Shaping a nanobody against a mechanosensitive channel protein

This site asks a binder to cover aromatic and aliphatic side chains while accommodating the charged groups among them, which are costly to take out of water without a partner. The target is a mechanosensitive ion channel family protein from Planctomycetota, possibly a single domain of it, and the binder is a nanobody. All structures and binding effects here are computed, and none has been tested experimentally.

Target sequence: MKQEEIINLVQQKLDMHQPKDYRLDVEPRSVRQEQDWWFVGVKPSTAGIRRYSYYDVMAQVSREIEDQCGVNITLVPPPSGVRRKD

Starting nanobody: QVQLQESGGGLVQAGGSLRLSCTTSGLDLNRSILSWFRQAPGEEREFVGAIIWRPRFEDYADSVKGRFTISRDNAKNTFYLQMNSLKTEDTAVYYCAAIPMSPRGGGEEKDYWGQGTQVTVSS

Predicted structure:
């Protein structure tokens, strides 16, 4: 699949599971592929959200895409734009 | 069938360290959001930390940053919470949790929790 197709697929699935109080949107600049695996950053529209619900939606969409489309994918919070080293 | 079981809780003095274990079955740790929560008496369950291993992503509550670390041993199907510089306010029941990011079959609810392990930090 091409990168634009991945972005559109993820956003479509997110739109089926959007939280009530904020939006989750793909961060297009965070999308990358490593071998046969896609990593897609998903950003909430506001700060201070409950982390568990945000993580739950990302995991649910990841599962649905792999199950329904056969695409290896992980949705993850995008990098903050600041370098992080562990 | 996915199962999570915490162990390693106990009584420890303030300033001490403790490592909690979450032994899992039926779960791919590489394809899951792995997390720890805690609940003190009379309070709501509180987020402690979460990790995604690939790509590497870590998130910790401000109250535990720099003191707590999540790690894993894939060969043992186990992930850990290393707790250092413990404070009395860290006293709680600790729960491990996992949200699989790969399919488990249709219709099943997707987040899994352990039963909890007590950590008591004495002054």
């Amino acid at each position: 699949m091409k990168q634009e197709e991945i972005i559109n697929l993820v956003q479509q699935k997110l739109d089926m599971h959007q939280p009530k109080d904020y939006r989750l949107d793909v961060e297009p600049r965070s999308v990358r592929q490593e071998q046969d695996w896609w990593f897609v950053g998903v950003k909430p529209s506001t700060a201070g959200i409950r982390r568990y619900s945000y993580y739950d939606v990302m995991a649910q969409v990841s599962r649905e895409i792999e199950d329904q489309c056969g695409v290896n994918i992980t949705l993850v919070p995008p990098p903050s734009g600041v370098r992080r080293k562990d | 069938q996915v199962q999570l079981q915490e162990s390693g809780g106990g009584l420890v003095q303030a300033g001490g360290s403790l490592r909690l274990s979450c032994t899992t079955s039926g779960l791919d740790l590489n394809r899951s959001i792995l997390s720890w929560f805690r609940q003190a008496p009379g309070e709501e369950r509180e987020f402690v930390g979460a990790i995604i291993w690939r790509p590497r992503f870590e998130d910790y509550a401000d109250s535990v940053k720099g003191r707590f670390t999540i790690s894993r041993d894939n060969a043992k199907n186990t992930f850990y919470l290393q707790m250092n510089s413990l404070k009395t306010e860290d006293t709680a029941v600790y729960y491990c949790a996992a949200i699989p990011m790969s399919p488990r079959g249709g219709g099943e609810e997707k987040d899994y929790w352990g039963q909890g392990t007590q950590v008591t930090v004495s002054s």

Numbering is sequential along each chain, with no antibody scheme, and residues belong to the nanobody unless marked as the target's. Each mutant is made from the current lead, initially the starting nanobody.

The first mutant is I33Y/D59H. I33 in CDR1 rests on target Y55, while D59 in CDR2 hydrogen-bonds to that tyrosine and forms a salt bridge with target R51. The mutant scores far below the start. It has no reliable pose, so lost charge pairing and crowding at position 33 are only possible explanations.

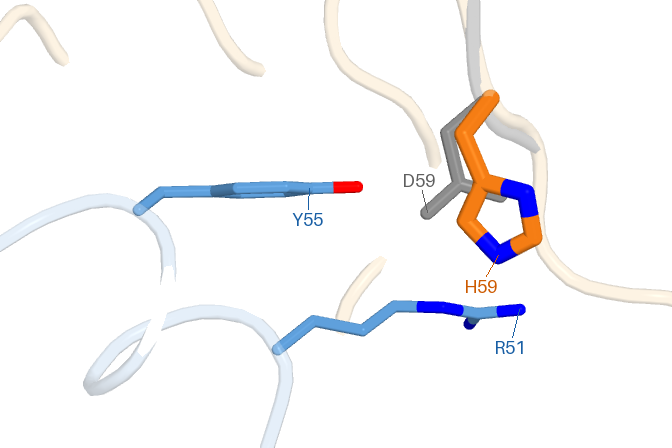
D59H is overlaid on the earlier pose, with the old side chain gray, the new one orange, and target R51 and Y55 blue. Only one of the repeated predictions is pictured each time, with dashes for its possible hydrogen bonds; a bond that most other predictions lack is treated as absent in the text.

D59Q/S102T changes the same aspartate along with a CDR3 serine that grazes target R63 and E66. By the model, binding is much less likely. The complex cannot be placed with confidence, but a neutral glutamine would forfeit the salt bridge, which may contribute.

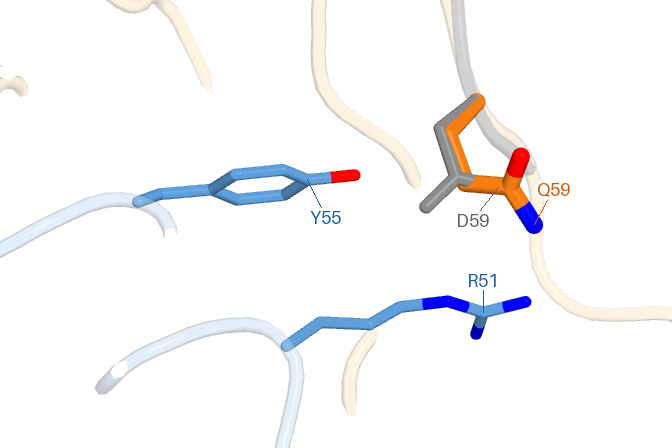
D59Q is overlaid on the earlier pose beside target R51 and Y55.

In R56G/M101T, the CDR2 arginine has no stable partner, and the CDR3 methionine lies against target A59 and T74. The modelled interaction gets stronger, and this becomes the current lead. G56 makes a backbone hydrogen bond to target R84, and T101 retains target A59. Nearby, R104 gains a salt bridge to target E66, and E109 meets target R63. Smaller residues may let the loops settle closer, though neither mutation can be credited alone.

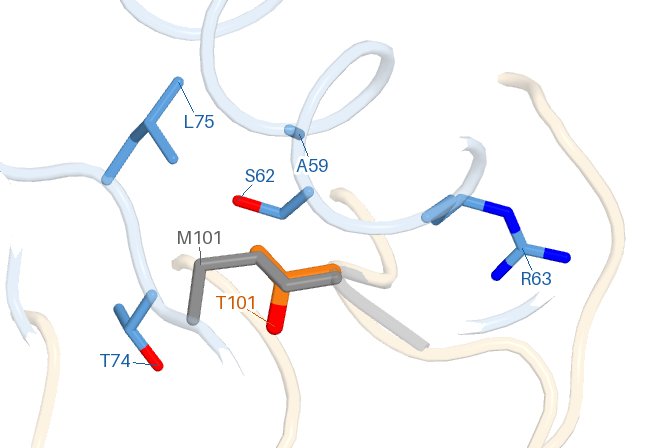
M101T is shown with target A59, S62, R63 and T74.

F57W/T101L enlarges a CDR2 ring lying on target Y55 and P77, together with the threonine on target A59. The pair is expected to hurt considerably. W57 keeps the ring's partners, L101 reaches target T74, and R54 pairs with target E34, but R31 loses its salt bridge to target E66 and R54 leaves target W37. Added bulk may shift the whole binder.

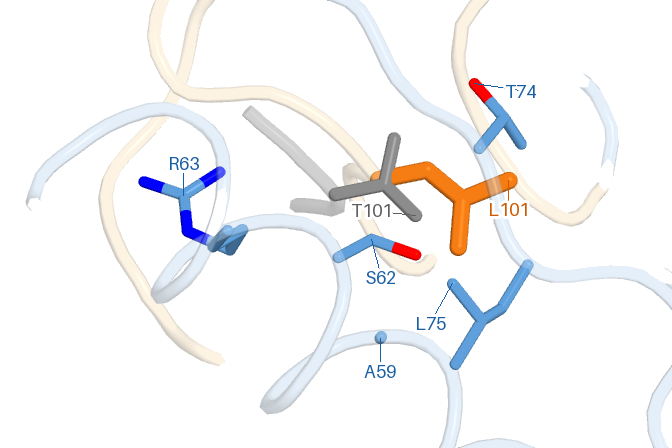
T101L appears beside target A59, S62, R63 and T74.

G56N/F57W combines that ring substitution with a change to the glycine bonded to target R84. It scores below the current lead. W57 again contacts target Y55 and P77, while N56 loses the backbone bond, perhaps because the loop conformation suits glycine better.

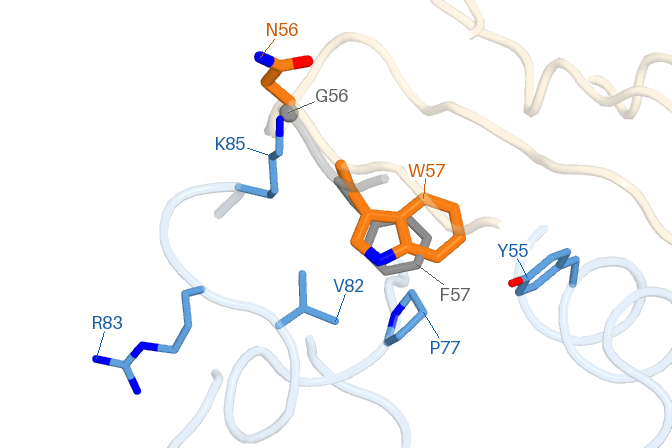
G56N/F57W is shown with target Y55, P77, V82 and K85.

A50V/T101F alters a CDR2 alanine against target Y55 and the threonine against target A59. The modelled interaction gets much weaker. No dependable pose emerges, though either larger side chain could plausibly obstruct a close approach.

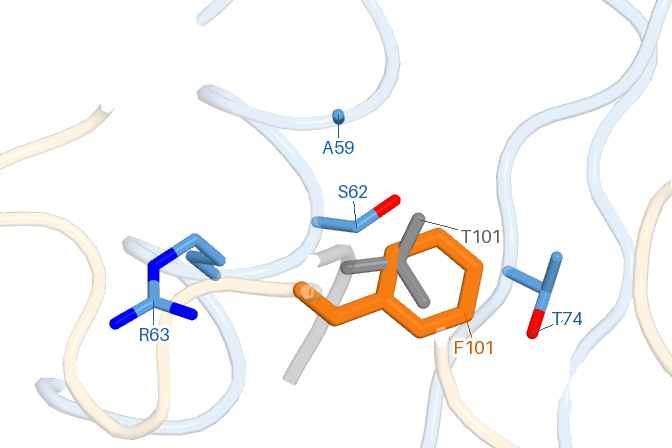
T101F is overlaid on the earlier pose near target A59, S62, R63 and T74.

T101L/G107P changes the same threonine and a CDR3 glycine whose backbone bonds to target R63. This mutant is far less likely to bind, by the model. Its placement is uncertain. Proline may distort the loop, but leucine at 101 has now appeared in two large setbacks, which suggests limited room there.

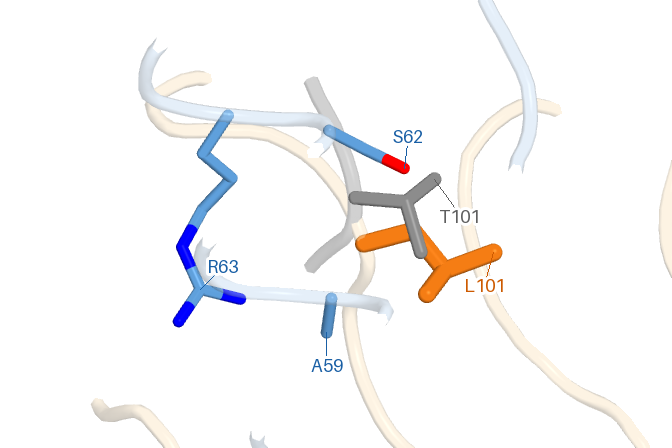
T101L is drawn with target A59, S62 and R63.

D59T changes only the aspartate that engages target R51 and Y55. The mutation is expected to hurt. Threonine preserves the hydrogen bond to the tyrosine but gives up the salt bridge and the packing, so hydrogen bonding alone seems a poor substitute for the carboxylate.

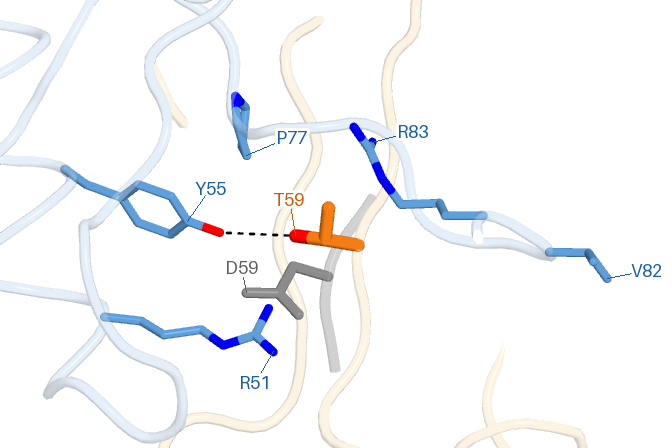
D59T appears with target R51, Y55 and P77.

D59S/S102T replaces that aspartate and the CDR3 serine, which now hydrogen-bonds to target R63 and E66. The result scores far below the current lead. S59 manages only a hydrogen bond to target R51, and T102 has no lasting contact. The missing charge and a branched side chain in a close-fitting loop may both contribute.

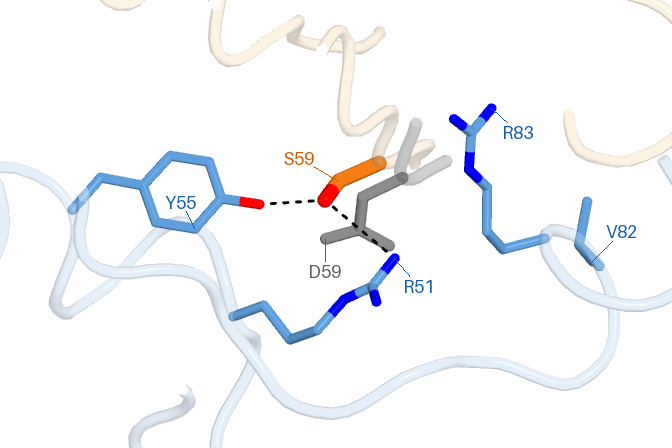
D59S is shown beside target R51, Y55, V82 and R83.

D111L removes a CDR3 carboxylate that hydrogen-bonds to target Y52 and sits near the like charge of target D56. The modelled interaction weakens. Leucine still touches the tyrosine but cannot hydrogen-bond to it, and D59 loses its packing against target R51 and Y55. These losses apparently outweigh any relief from repulsion.

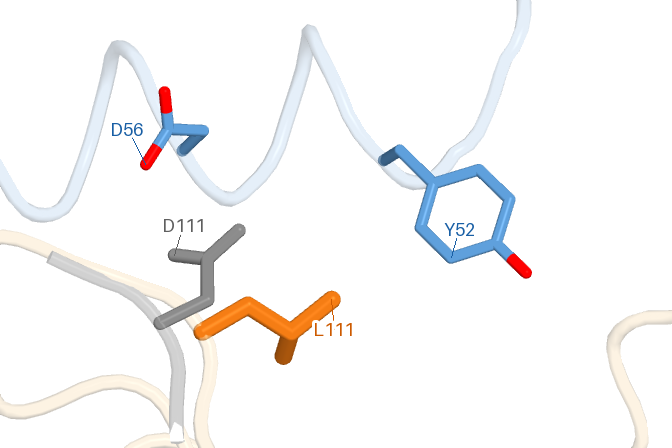
D111L is drawn with target Y52 and D56.

F57I replaces the CDR2 ring on target Y55 and P77 with a branched aliphatic group. It scores above the current lead and is carried forward. I57 lies against target V76 and P77, while P55 relinquishes that valine. Isoleucine probably fits this small nonpolar patch better than an aromatic ring does.

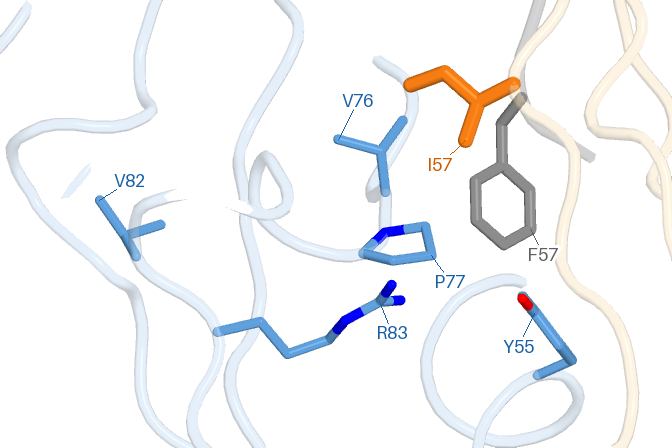
F57I is shown among target Y55, V76, P77 and V82.

I99Q/R104H changes two CDR3 residues, an isoleucine on target Y55 and A59 and the arginine paired with target E66. Predicted binding is about the same, and the current lead stays. Q99 retains the tyrosine contact and H104 only brushes the glutamate, but K110 now bonds to target Y52 and D56, possibly compensating.

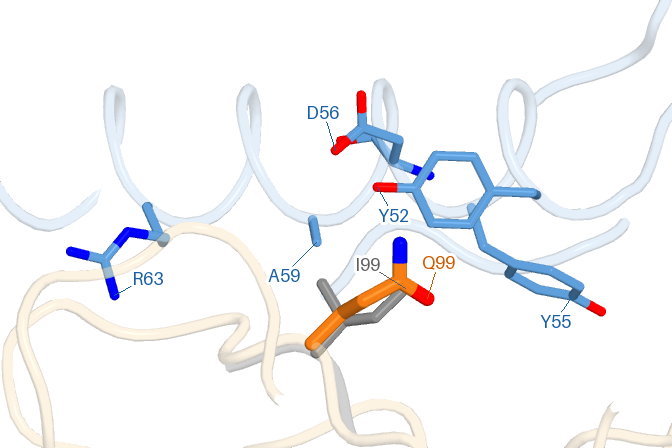
I99Q appears with target Y52, Y55, D56 and A59.

E109G/D111Y removes the CDR3 side chain resting on target R63 and revisits the aspartate beside target Y52 and D56. The pair is expected to help and becomes the current lead. G109 makes little contact, while Y111 lies against target Y52 and D56 and hydrogen-bonds to the former's backbone. E44 and E58 gain salt bridges to target R50 and K85, respectively, although P100 and T101 lose backbone bonds to target R63. Tyrosine may suit because it removes the charge while keeping a polar group, which leucine lacks, but its effect is not isolated.

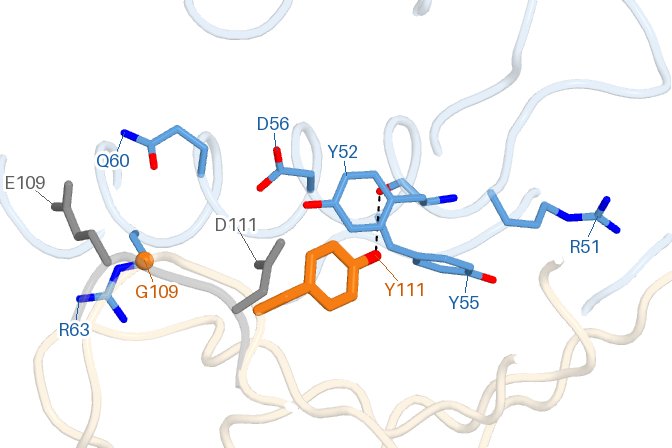
E109G/D111Y is shown with target Y52, D56, Q60 and R63.

R104L/G107E replaces the arginine bonded to target E66 and N72 and a glycine that now only skims target R63. The modelled interaction is essentially unchanged, and neither mutation is kept. L104 scarcely reaches the glutamate, and E107 finds no steady partner. P100 regains its backbone bond to target R63 as S102 loses its own, suggesting an adaptable loop.

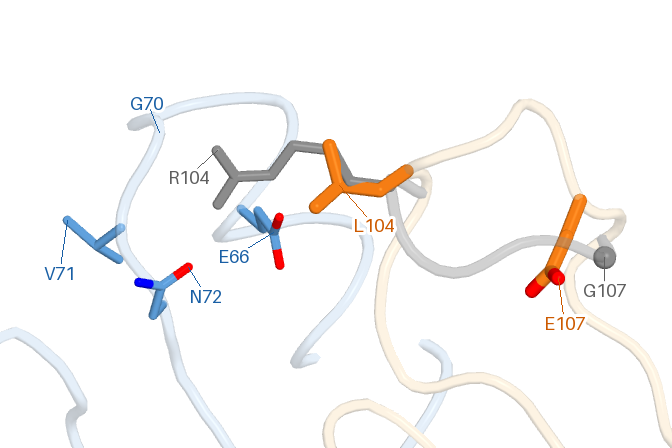
R104L/G107E is drawn with target E66, G70, V71 and N72.

D59Y/P103S changes the aspartate paired with target R51 and a CDR3 proline lying across target R63, E66 and D67. By the model, this mutant is less likely to bind. S103 hydrogen-bonds to both acidic residues. Y59 hydrogen-bonds to target R51, but the salt bridge goes, as does the backbone bond from Y60 to that arginine. Lost charge is again a likely cause.

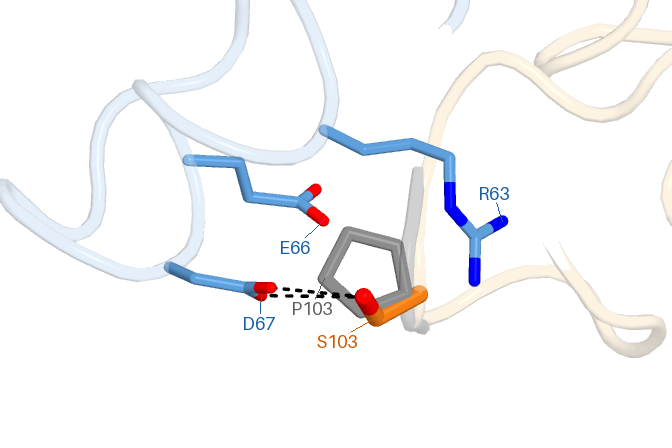
P103S appears beside target R63, E66 and D67.

I52G/R54H alters two CDR2 residues, with I52 touching target Y55, V76 and P77, and R54 lying on target W37 and F39. It scores far below the current lead. G52 loses contact, and H54 retains only target F39, although W53 picks up target W37. Poorer coverage of the nonpolar surface probably accounts for the drop.

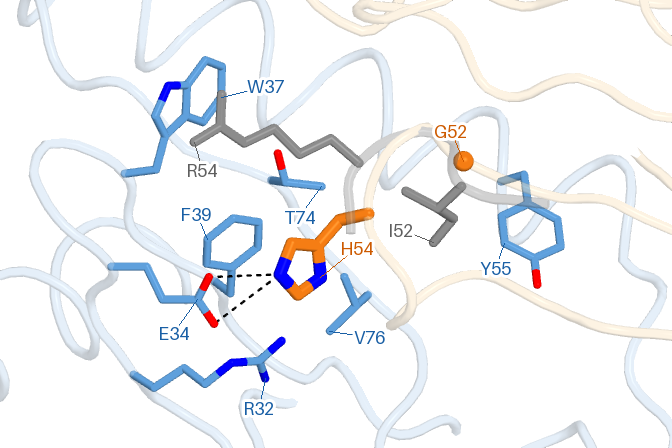
I52G/R54H is shown with target W37, F39, Y55 and V76.

I33F/G107Q enlarges the CDR1 isoleucine on target Y55 and the glycine near target R63. It scores about level with the current lead and is not retained. F33 extends to target M58, A59 and T74, and Q107 makes a backbone bond to target R63, while T101 loses one to target S62. The contacts do not clearly explain why the extra packing brings no gain.

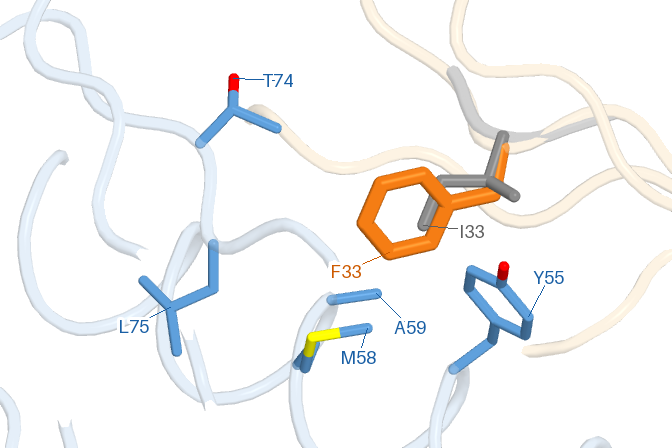
I33F is drawn among target Y55, M58, A59 and T74.

P103H/E108W changes the proline on target R63, E66 and D67 and a CDR3 glutamate at the edge of that arginine. Little effect on binding is expected, and the current lead stands. H103 keeps the arginine contact and hydrogen-bonds to both acids, while W108 has no consistent partner. Polar contacts seem able to replace the proline's packing.

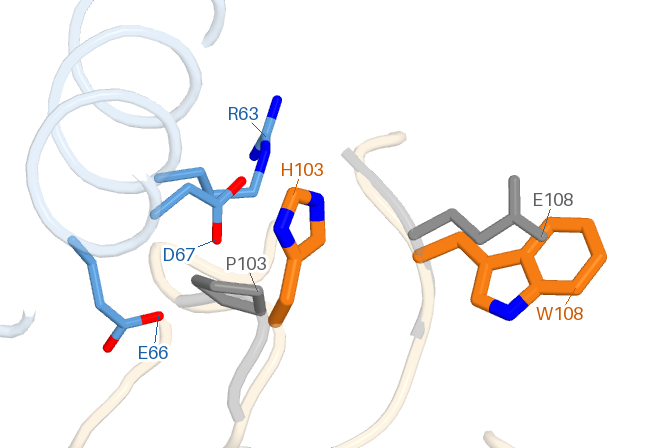
P103H/E108W appears with target R63, E66 and D67.

I52T/P103D changes that proline and the isoleucine on target Y55, V76 and P77. By the model, binding is about as likely as before, so the pair is set aside. T52 makes only glancing contacts, and D103 forms a salt bridge with target R63 while approaching the like charge of target D67. Gains and losses may cancel.

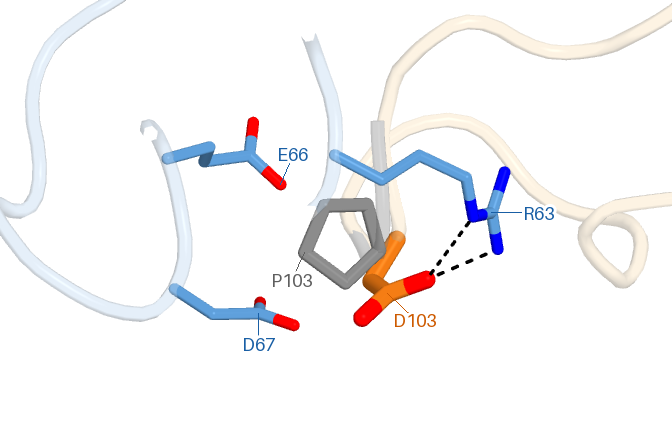
P103D is shown beside target R63, E66 and D67.

The best design overall carries R56G/F57I/M101T/E109G/D111Y. It scores far above the start and has a confidently predicted interface.

Final nanobody: QVQLQESGGGLVQAGGSLRLSCTTSGLDLNRSILSWFRQAPGEEREFVGAIIWRPGIEDYADSVKGRFTISRDNAKNTFYLQMNSLKTEDTAVYYCAAIPTSPRGGGEGKYYWGQGTQVTVSS

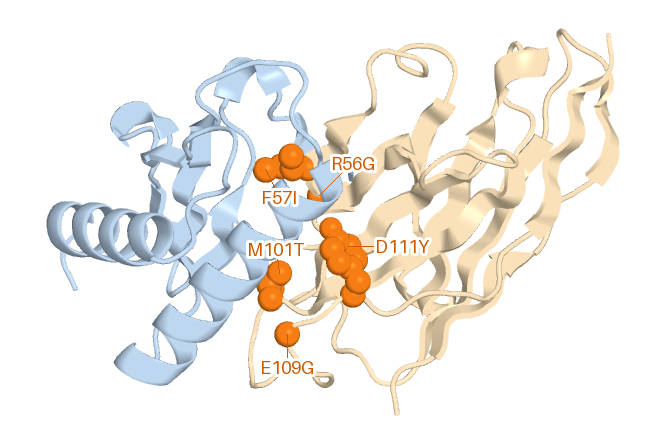
The final complex shows the target in pale blue and the nanobody in pale orange, with side chains that differ from the start as orange spheres.

The predictions favor a binder that covers this target's nonpolar surface and pairs the charges around it. I33, F47, A50 and I52 surround target Y55, while F37 and W113 meet target Y52, and R31, R54 and P55 cover the patch formed by target W37 and F39. The clearest preferences, each supported by a single mutation, are aspartate at 59, facing target R51, and isoleucine over phenylalanine at 57, against target V76 and P77. Paired mutations also support glycine at 56 and 109, a small residue such as threonine at 101, and tyrosine at 111, where it can both pack and hydrogen-bond. Positions 103 and 104 appear more tolerant.

The modelled results argue against neutralizing position 59 or making 111 purely aliphatic. With less certainty, since these changes came in pairs, they also disfavor tryptophan at 57, bulk at 101, threonine in place of the hydrogen-bonding serine at 102, and stripping the side chain from 52 while shortening the one at 54.